# Fitting a minibinder to a sigma-70 region 4 domain

How do you grip a surface where lysines and arginines surround exposed aromatic rings? Charged groups pay a price for leaving water, while rings tend to favor burial, and a binder has to deal with both in a small space.

The target here is an RNA polymerase sigma-70 region 4 domain-containing protein from Bacilli, and the binder is a 71-residue helical miniprotein. All structures and binding outcomes below are computed predictions, with no assay behind them.

Target sequence: MTPKNYLKQAYRLDNRIDKELLSLKELRVLAISTQTVSYEERISSPNKNTEAPFIRVLEKVYLLEGRINEQLDKFVNLKNQMQEAIDKLENIDLNIVLSYRYIHGMTWERIAEELNADVRTIYRWHTKALKLMQVPEKPIII

Starting binder: SSEKKEEALKAMEALEKLLEEAIGDGGDNIDDLIEAAMDIAMDLIDDVEDEEDQEELIDPLDKLIKKLRKR

Computed backbone of the complex, before any changes:
Amino acid sequence: MTPKNYLKQAYRLDNRIDKELLSLKELRVLAISTQTVSYEERISSPNKNTEAPFIRVLEKVYLLEGRINEQLDKFVNLKNQMQEAIDKLENIDLNIVLSYRYIHGMTWERIAEELNADVRTIYRWHTKALKLMQVPEKPIII
Amino acid sequence: SSEKKEEALKAMEALEKLLEEAIGDGGDNIDDLIEAAMDIAMDLIDDVEDEEDQEELIDPLDKLIKKLRKR
């Protein structure tokens, strides 16, 4: 696994976790709405199994919450491992470029602004940092 | 390797043209477009592999970003 592919995991994981949290919020709203509708439909319908679908929805919500918490833990552990690997770089500018990009998720232009550097300098620091960085022996893979 | 450098240059020129048209249409997402442009161009340069050829592509990268930022 290349240093670049190892580091890029954090960017995609951030986006995935945000999307799953949004989906979870939508499922909670649906579960609440389903409970309300199920109660009213049960009164006018002889089908006594209408509450079981609502309980199933709540079970799905709880399972999704558990999976999101597990992914969040993996994400935190990955970022900690990445920071330890980045900290082995002796050059502070190389460390900061990788940390800003892959730990903090900053855009290239924001990094250039924070470091008071131009695009050429950011590219050179990033490329040098990747060449010098060592992927951990047991990299966290998500 | 010289062939890969030429391919990277042509891809960066195509990227510039596409993004200039996108910026000209709206401009509301220029920060996102420049971020994408820099990311793609850095990957194109990395694919060249030869360090001397990569070095020759840094000025084209800088020129691309400056031109897109001009609006």

A script picks the mutations, always in the binder. Each mutant is built on and compared with the baseline, the best design so far.

## p.Gln54Lys and p.Arg69Lys

Q: On helix 3, Gln54 grazes target Tyr123 and Lys131, and Arg69 forms a salt bridge with target Glu109. If both became lysine, would predicted binding strengthen?

A: No, it would weaken. No reliable bound structure emerges, so contacts cannot explain why.

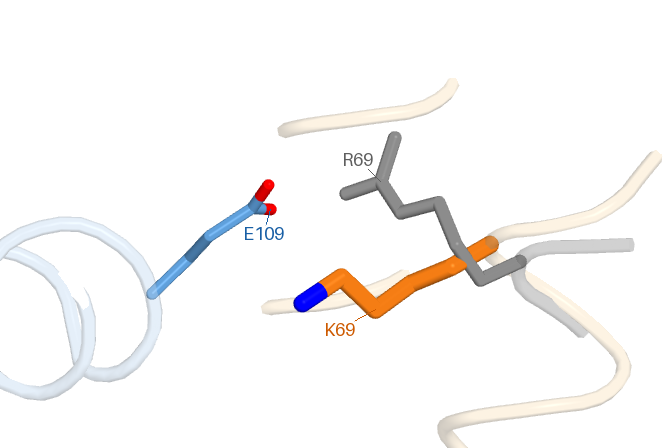
p.Arg69Lys beside target Glu109, with the old side chain gray, the new one orange and target residues blue. Each close-up shows one of several predicted models, with close polar atoms joined by dashes; some don't hold up in repeat predictions, and the text doesn't count them.

## p.Asp39Glu, p.Ile45Val and p.Asp59Ile

Q: On helix 2, Asp39 pairs with target Arg101 and hydrogen-bonds to Trp108, while Ile45 touches target Tyr123. Helix 3's Asp59 skims target Arg120. True or false: these mutations reduce predicted binding?

A: True. The binder's placement is uncertain, and no single mutation can be blamed.

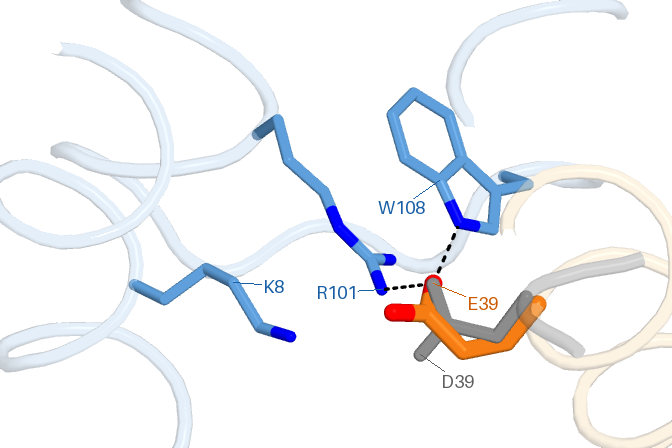
p.Asp39Glu with target Lys8, Arg101 and Trp108.

## p.Met38Val, p.Met42Val and p.Asp62Gln

Q: Helix 2's two methionines together cover target Trp108, Val119, Tyr123 and His126, and helix 3's Asp62 pairs with target Arg120. Is replacing them a gain or a loss?

A: A predicted loss, without a dependable pose. Valine is short and a modest helix former, which may contribute.

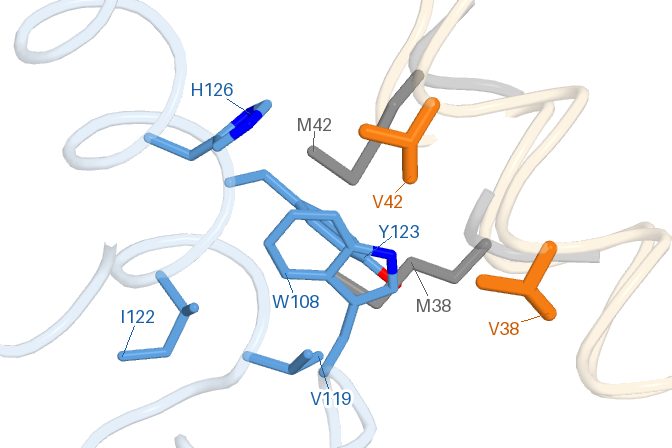
p.Met42Val and p.Met38Val with target Trp108, Val119, Tyr123 and His126.

## p.Met38Ile and p.Ile58Asp

Q: Met38 rests on target Trp108 and Val119, and helix 3's Ile58 on target Arg120, Tyr123 and Arg124. After these mutations, does predicted binding go down?

A: Yes, it does. The new contacts are unresolved, though putting a charge in Ile58's packed position is plausibly costly.

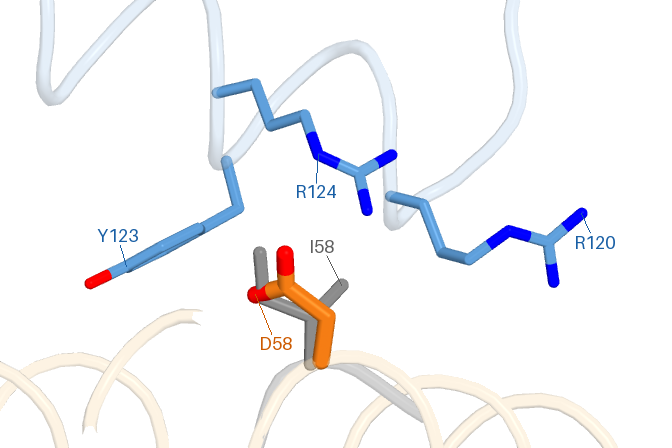
p.Ile58Asp, overlaid on the earlier pose, with target Arg120, Tyr123 and Arg124.

## p.Glu35Asp and p.Ile65Val

Q: Helix 2's Glu35 pairs with target Arg101, touches Thr107 and hydrogen-bonds to the Trp108 backbone. Helix 3's Ile65 meets target Val119. Any binding benefit from shortening both?

A: Yes, a large predicted benefit, and this mutant becomes the baseline. Asp35 keeps the salt bridge, the Thr107 contact and the hydrogen bond, but stops packing against target Trp108. Val65 touches target Glu109 as well as Val119. Shorter side chains may let the helices sit more snugly, though either mutation could be responsible.

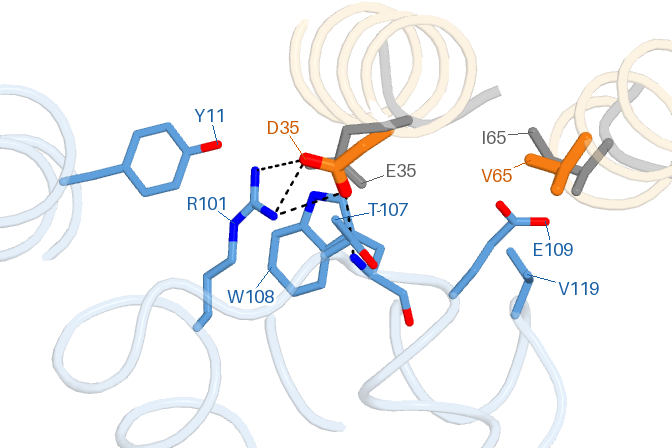
p.Glu35Asp and p.Ile65Val with target Arg101, Thr107, Trp108, Glu109 and Val119.

## p.Met38Arg, p.Leu61Tyr and p.Arg69Lys

Q: Met38 covers target Trp108 and Val119, helix 3's Leu61 meets target Val119 and Tyr123, and Arg69 pairs with target Glu109. Does this mutant retain, exceed or fall short of the baseline's predicted binding?

A: It falls far short. Arg38 pairs with target Glu109 but leaves Val119, Lys69 hardly reaches that glutamate, and Tyr61 loses target Tyr123. Relocating a salt bridge apparently cannot make up for disturbed packing.

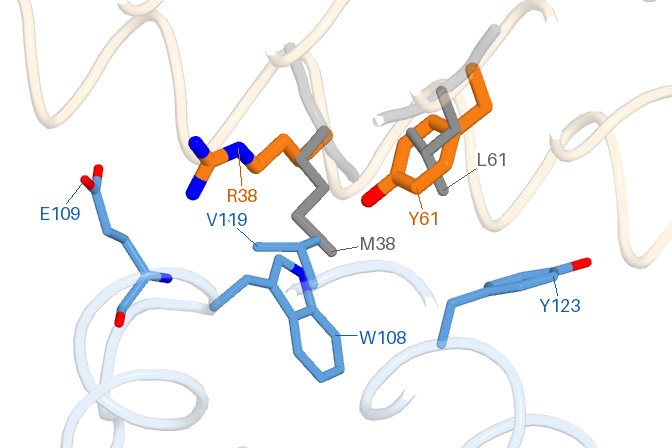
p.Met38Arg and p.Leu61Tyr with target Trp108, Glu109, Val119 and Tyr123.

## p.Met38Gln, p.Asp39Thr and p.Asp62Ala

Q: Met38 lies against target Trp108 and Val119, Asp39 engages target Arg101 and Trp108, and Asp62 now simply leans on target Arg120. If the binder carried these mutations, would predicted binding strengthen?

A: No, it would weaken. Gln38 hydrogen-bonds to target Tyr123, which loses binder Ile45 and Asp46. Thr39 hydrogen-bonds to target Arg101 and Trp108 but cannot form a salt bridge, and Ala62 still touches target Arg120. Removing two acids near arginines may be the cost.

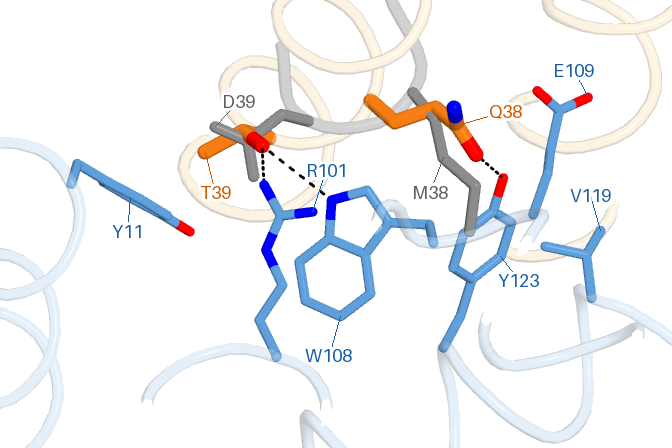
p.Met38Gln and p.Asp39Thr with target Tyr11, Arg101, Trp108 and Tyr123.

## p.Met38Gln, p.Asp62Ala and p.Lys63Asn

Q: Met38 contacts target Trp108 and Val119, and Asp62 target Arg120, while helix 3's Lys63 has no steady partner. True or false: this mutant is predicted to bind less well than the baseline?

A: True. Gln38 again bonds to target Tyr123 as binder Ile45 and Asp46 let go. Ala62 stays against target Arg120, which Asn63 just brushes. The two mutations shared with the previous mutant are suspects, but neither is isolated.

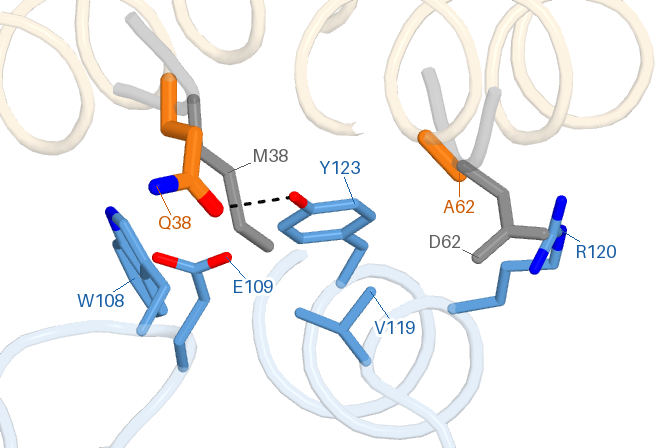
p.Met38Gln and p.Asp62Ala with target Trp108, Val119, Arg120 and Tyr123.

## p.Glu51Ile, p.Glu55Asn and p.Leu61Glu

Q: Helix 3's Glu51 and Glu55 pair with target Lys131 and Arg124 respectively, and Leu61 sits against target Val119 and Tyr123. Are these mutations a gain or a loss?

A: A large predicted loss, with no trustworthy pose. Removing two salt bridges while charging a hydrophobic position is a likely explanation.

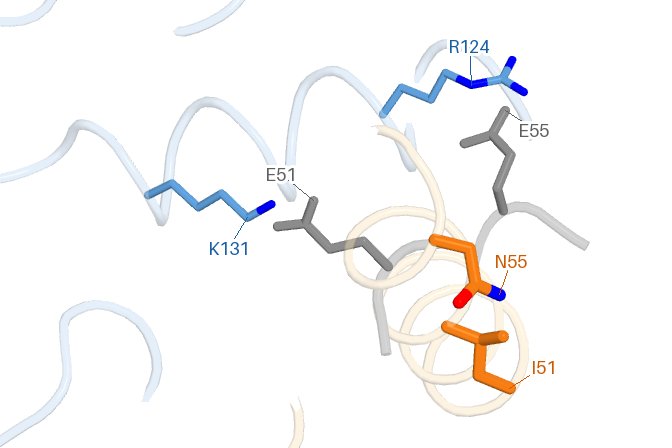
p.Glu51Ile and p.Glu55Asn, overlaid on the earlier pose, with target Arg124 and Lys131.

## p.Ile58His and p.Asp62Ala

Q: Ile58 nestles among target Arg120, Tyr123 and Arg124, and Asp62 also touches target Arg120. Does predicted binding drop after these mutations?

A: Yes, it drops. Both positions keep their neighbors, and His58 even adds a hydrogen bond to target Arg124, so the contacts do not explain the result.

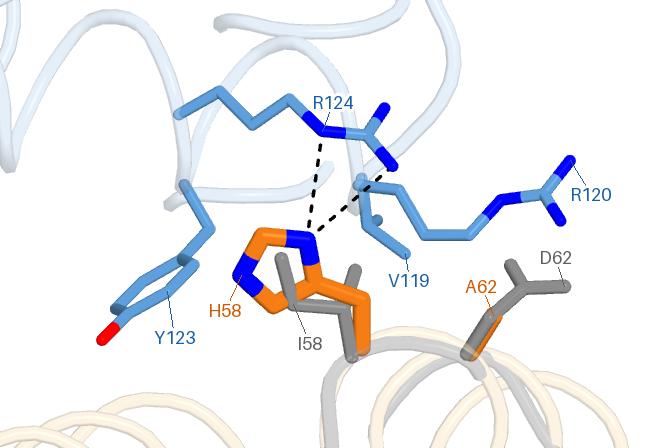
p.Ile58His and p.Asp62Ala with target Arg120, Tyr123 and Arg124.

## p.Ile34Met and p.Asp46Phe

Q: On helix 2, Ile34 touches target Glu109, while Asp46 pairs with target Lys4 and hydrogen-bonds to Tyr123. Any binding benefit from these mutations?

A: None; they are a predicted liability. Met34 scarcely meets target Glu109, and Phe46 lies against target Thr127, Leu130 and Lys131. Although binder Asp47 picks up target Lys4, the new contacts seem not to repay those lost.

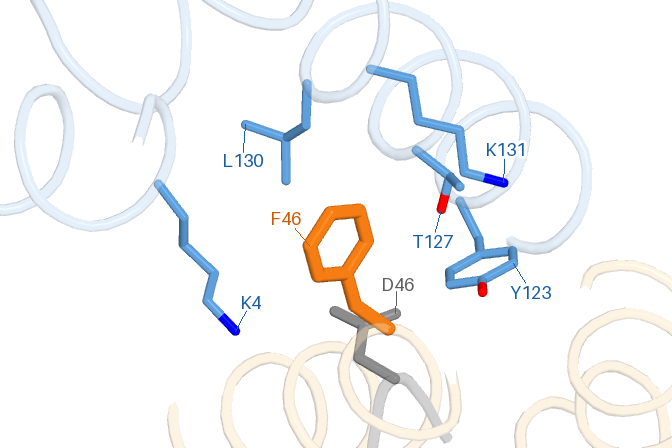
p.Asp46Phe with target Lys4, Tyr123, Thr127, Leu130 and Lys131.

## p.Asp32Thr, p.Glu51Tyr and p.Arg69Asp

Q: Helix 2's Asp32 grazes target Thr107, Glu51 pairs with target Lys131, and Arg69 with target Glu109. Does this mutant match, exceed or fall short of the baseline's predicted binding?

A: It falls short. Thr32 and Tyr51 find no lasting partners, and Asp69 sits near the like charge of target Glu109. Repulsion and lost salt bridges probably outweigh binder Asp39's new contacts with target Lys8 and Tyr11.

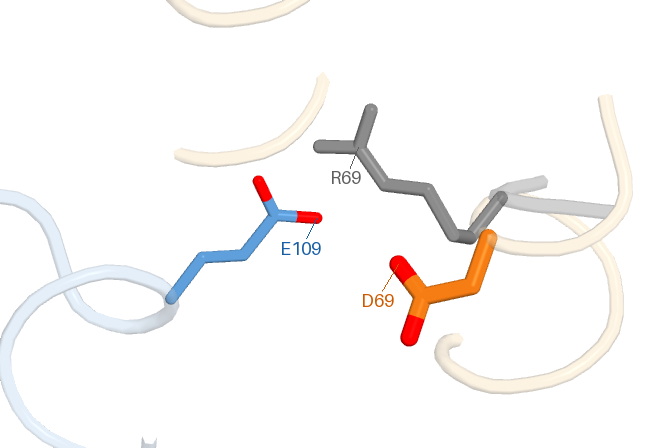
p.Arg69Asp with target Glu109.

## p.Asp32Pro, p.Asp35Glu and p.Glu55Asp

Q: Asp32 skims target Thr107, Asp35 engages target Arg101, Thr107 and the Trp108 backbone, and Glu55 pairs with target Arg124. With these mutations, would predicted binding get stronger?

A: No, it would weaken sharply. Glu35 misses the backbone hydrogen bond, and neither Pro32 nor Asp55 holds the target. Glutamate made that bond in the starting design, so length alone is an incomplete explanation; proline may also disturb helix 2.

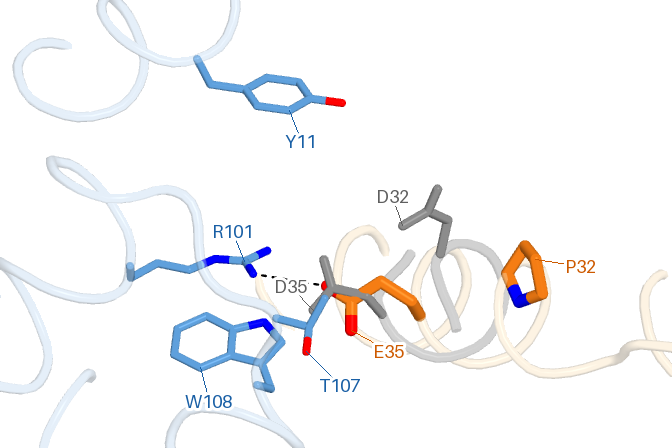
p.Asp35Glu and p.Asp32Pro with target Arg101, Thr107 and Trp108.

## p.Asp43Glu, p.Val65Met and p.Arg69His

Q: Helix 2's Asp43 bridges target Lys4 and Lys8, Val65 touches target Glu109 and Val119, and Arg69 pairs with that glutamate. True or false: these mutations lower predicted binding?

A: True. Glu43 keeps only target Lys8, Met65 keeps only target Val119, and His69 touches target Glu109 without a salt bridge. Thinner charge pairing may be responsible.

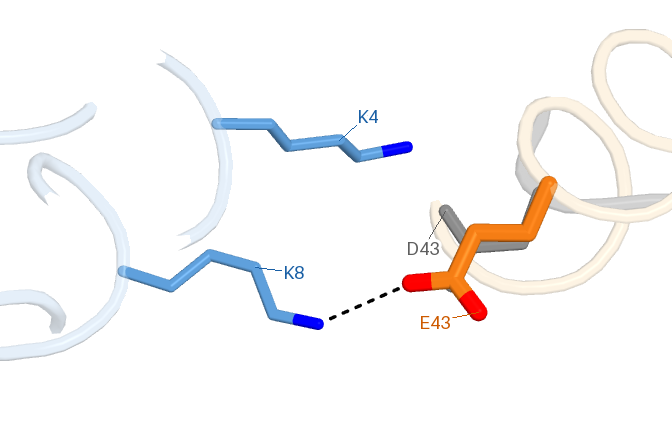
p.Asp43Glu with target Lys4 and Lys8.

## p.Glu51Arg, p.Ile58Lys and p.Asp62Asn

Q: Glu51 pairs with target Lys131, Ile58 fits among target Arg120, Tyr123 and Arg124, and Asp62 rests on target Arg120. Is this combination a gain or a loss?

A: A large predicted loss, and the binder cannot be placed reliably. The added positive charges probably repel this basic surface.

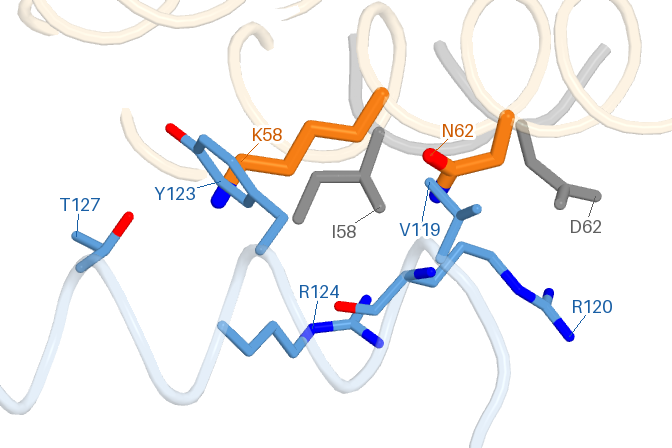
p.Ile58Lys and p.Asp62Asn, overlaid on the earlier pose, with target Arg120, Tyr123 and Arg124.

## p.Asp39Asn, p.Leu61Gln and p.Arg69Ser

Q: Asp39 holds target Arg101 and Trp108, Leu61 covers target Val119 and Tyr123, and Arg69 pairs with target Glu109. After these mutations, does predicted binding go down?

A: Yes, steeply. There is no convincing pose to inspect, but two charged partners and a hydrophobic side chain disappear together, which could account for it.

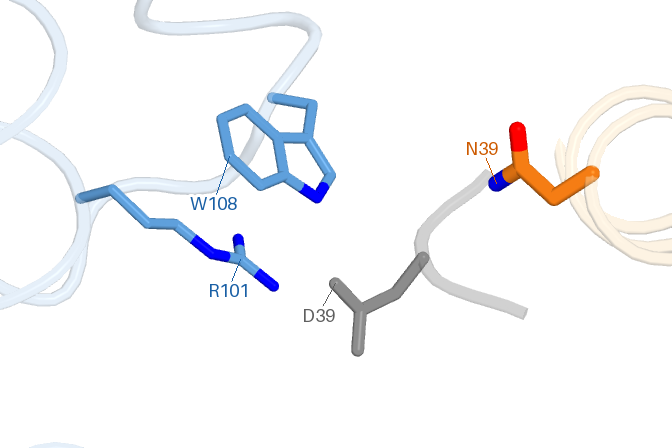
p.Asp39Asn, overlaid on the earlier pose, with target Arg101 and Trp108.

## p.Met38Gln, p.Met42Leu and p.Arg71Gln

Q: Met38 touches target Trp108 and Val119, and Met42 touches target Trp108, Tyr123 and His126. Arg71, at the binder's tail, has no steady contact. Any binding benefit from these mutations?

A: Yes, a predicted benefit, making this the baseline. Gln38 lies against target Trp108 and hydrogen-bonds to Glu109 and Tyr123, while Leu42 keeps target Trp108 and Tyr123. Binder Gln54 and the Glu49 backbone bond to target Lys131, though binder Ile45 and Asp46 release target Tyr123.

Gln38 also appears in two unsuccessful mutants, both carrying p.Asp62Ala. Keeping Asp62 or adding Leu42 may make the difference, but no mutation earns sole credit.

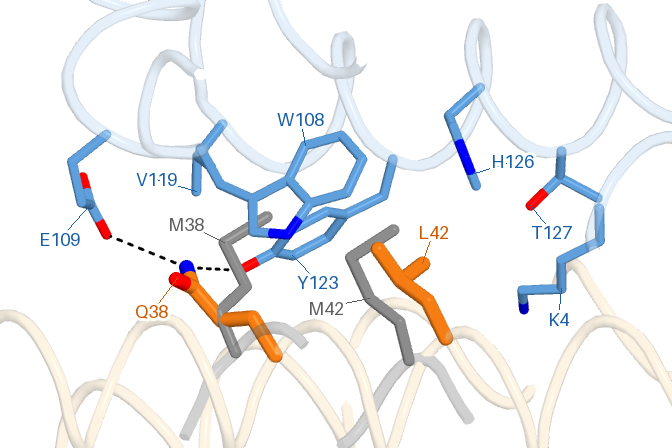
p.Met42Leu and p.Met38Gln with target Trp108, Glu109, Val119, Tyr123 and His126.

## p.Ala11Val and p.Ile58His

Q: Helix 1's Ala11 makes no steady target contact, while Ile58 meets target Arg120, Tyr123 and Arg124. Does this mutant retain, exceed or fall short of the baseline's predicted binding?

A: It falls short. Val11 gains no partner, and His58 loses target Arg124. Binder Asp39's hydrogen bond to target Trp108 also goes, as do those to target Lys131. Histidine may suit this spot less well than isoleucine, although it is never tested alone.

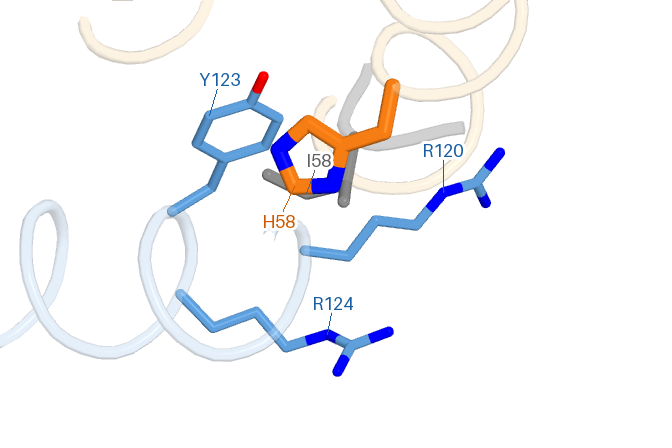
p.Ile58His with target Arg120, Tyr123 and Arg124.

## What this target wants

The best design carries p.Glu35Asp, p.Met38Gln, p.Met42Leu, p.Ile65Val and p.Arg71Gln. It is predicted to bind far better than the start, with a confidently modelled interface.

Final binder: SSEKKEEALKAMEALEKLLEEAIGDGGDNIDDLIDAAQDIALDLIDDVEDEEDQEELIDPLDKLVKKLRKQ

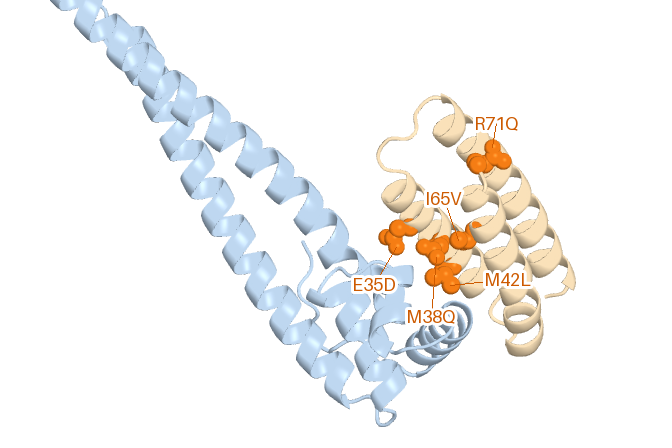
The final complex, with the target pale blue, the binder pale orange and side chains that differ from the start as orange spheres.

The predictions favor a compact packed center ringed by acids. Binder Leu42, Ile58 and Leu61 supply aliphatic side chains around target Tyr123, with Leu42 also covering target Trp108. Beside them, glutamine at binder position 38 can combine packing with hydrogen bonding.

On helix 2, the favored pattern is aspartate at 35 and 39 for target Arg101 and Trp108, and at 43 and 46 for the target's Lys4 and Lys8 patch. On helix 3, it is Glu55 for target Arg124, with Asp59 and Asp62 for target Arg120. The acidic exception, target Glu109, is matched by binder Arg69, with a small valine nearby at 65.

Because every mutant combines changes, these preferences remain inferences. The predictions argue against charged or polar residues at binder positions 58 and 61, stripping acids from the rim, replacing Arg69, and setting like charges face to face.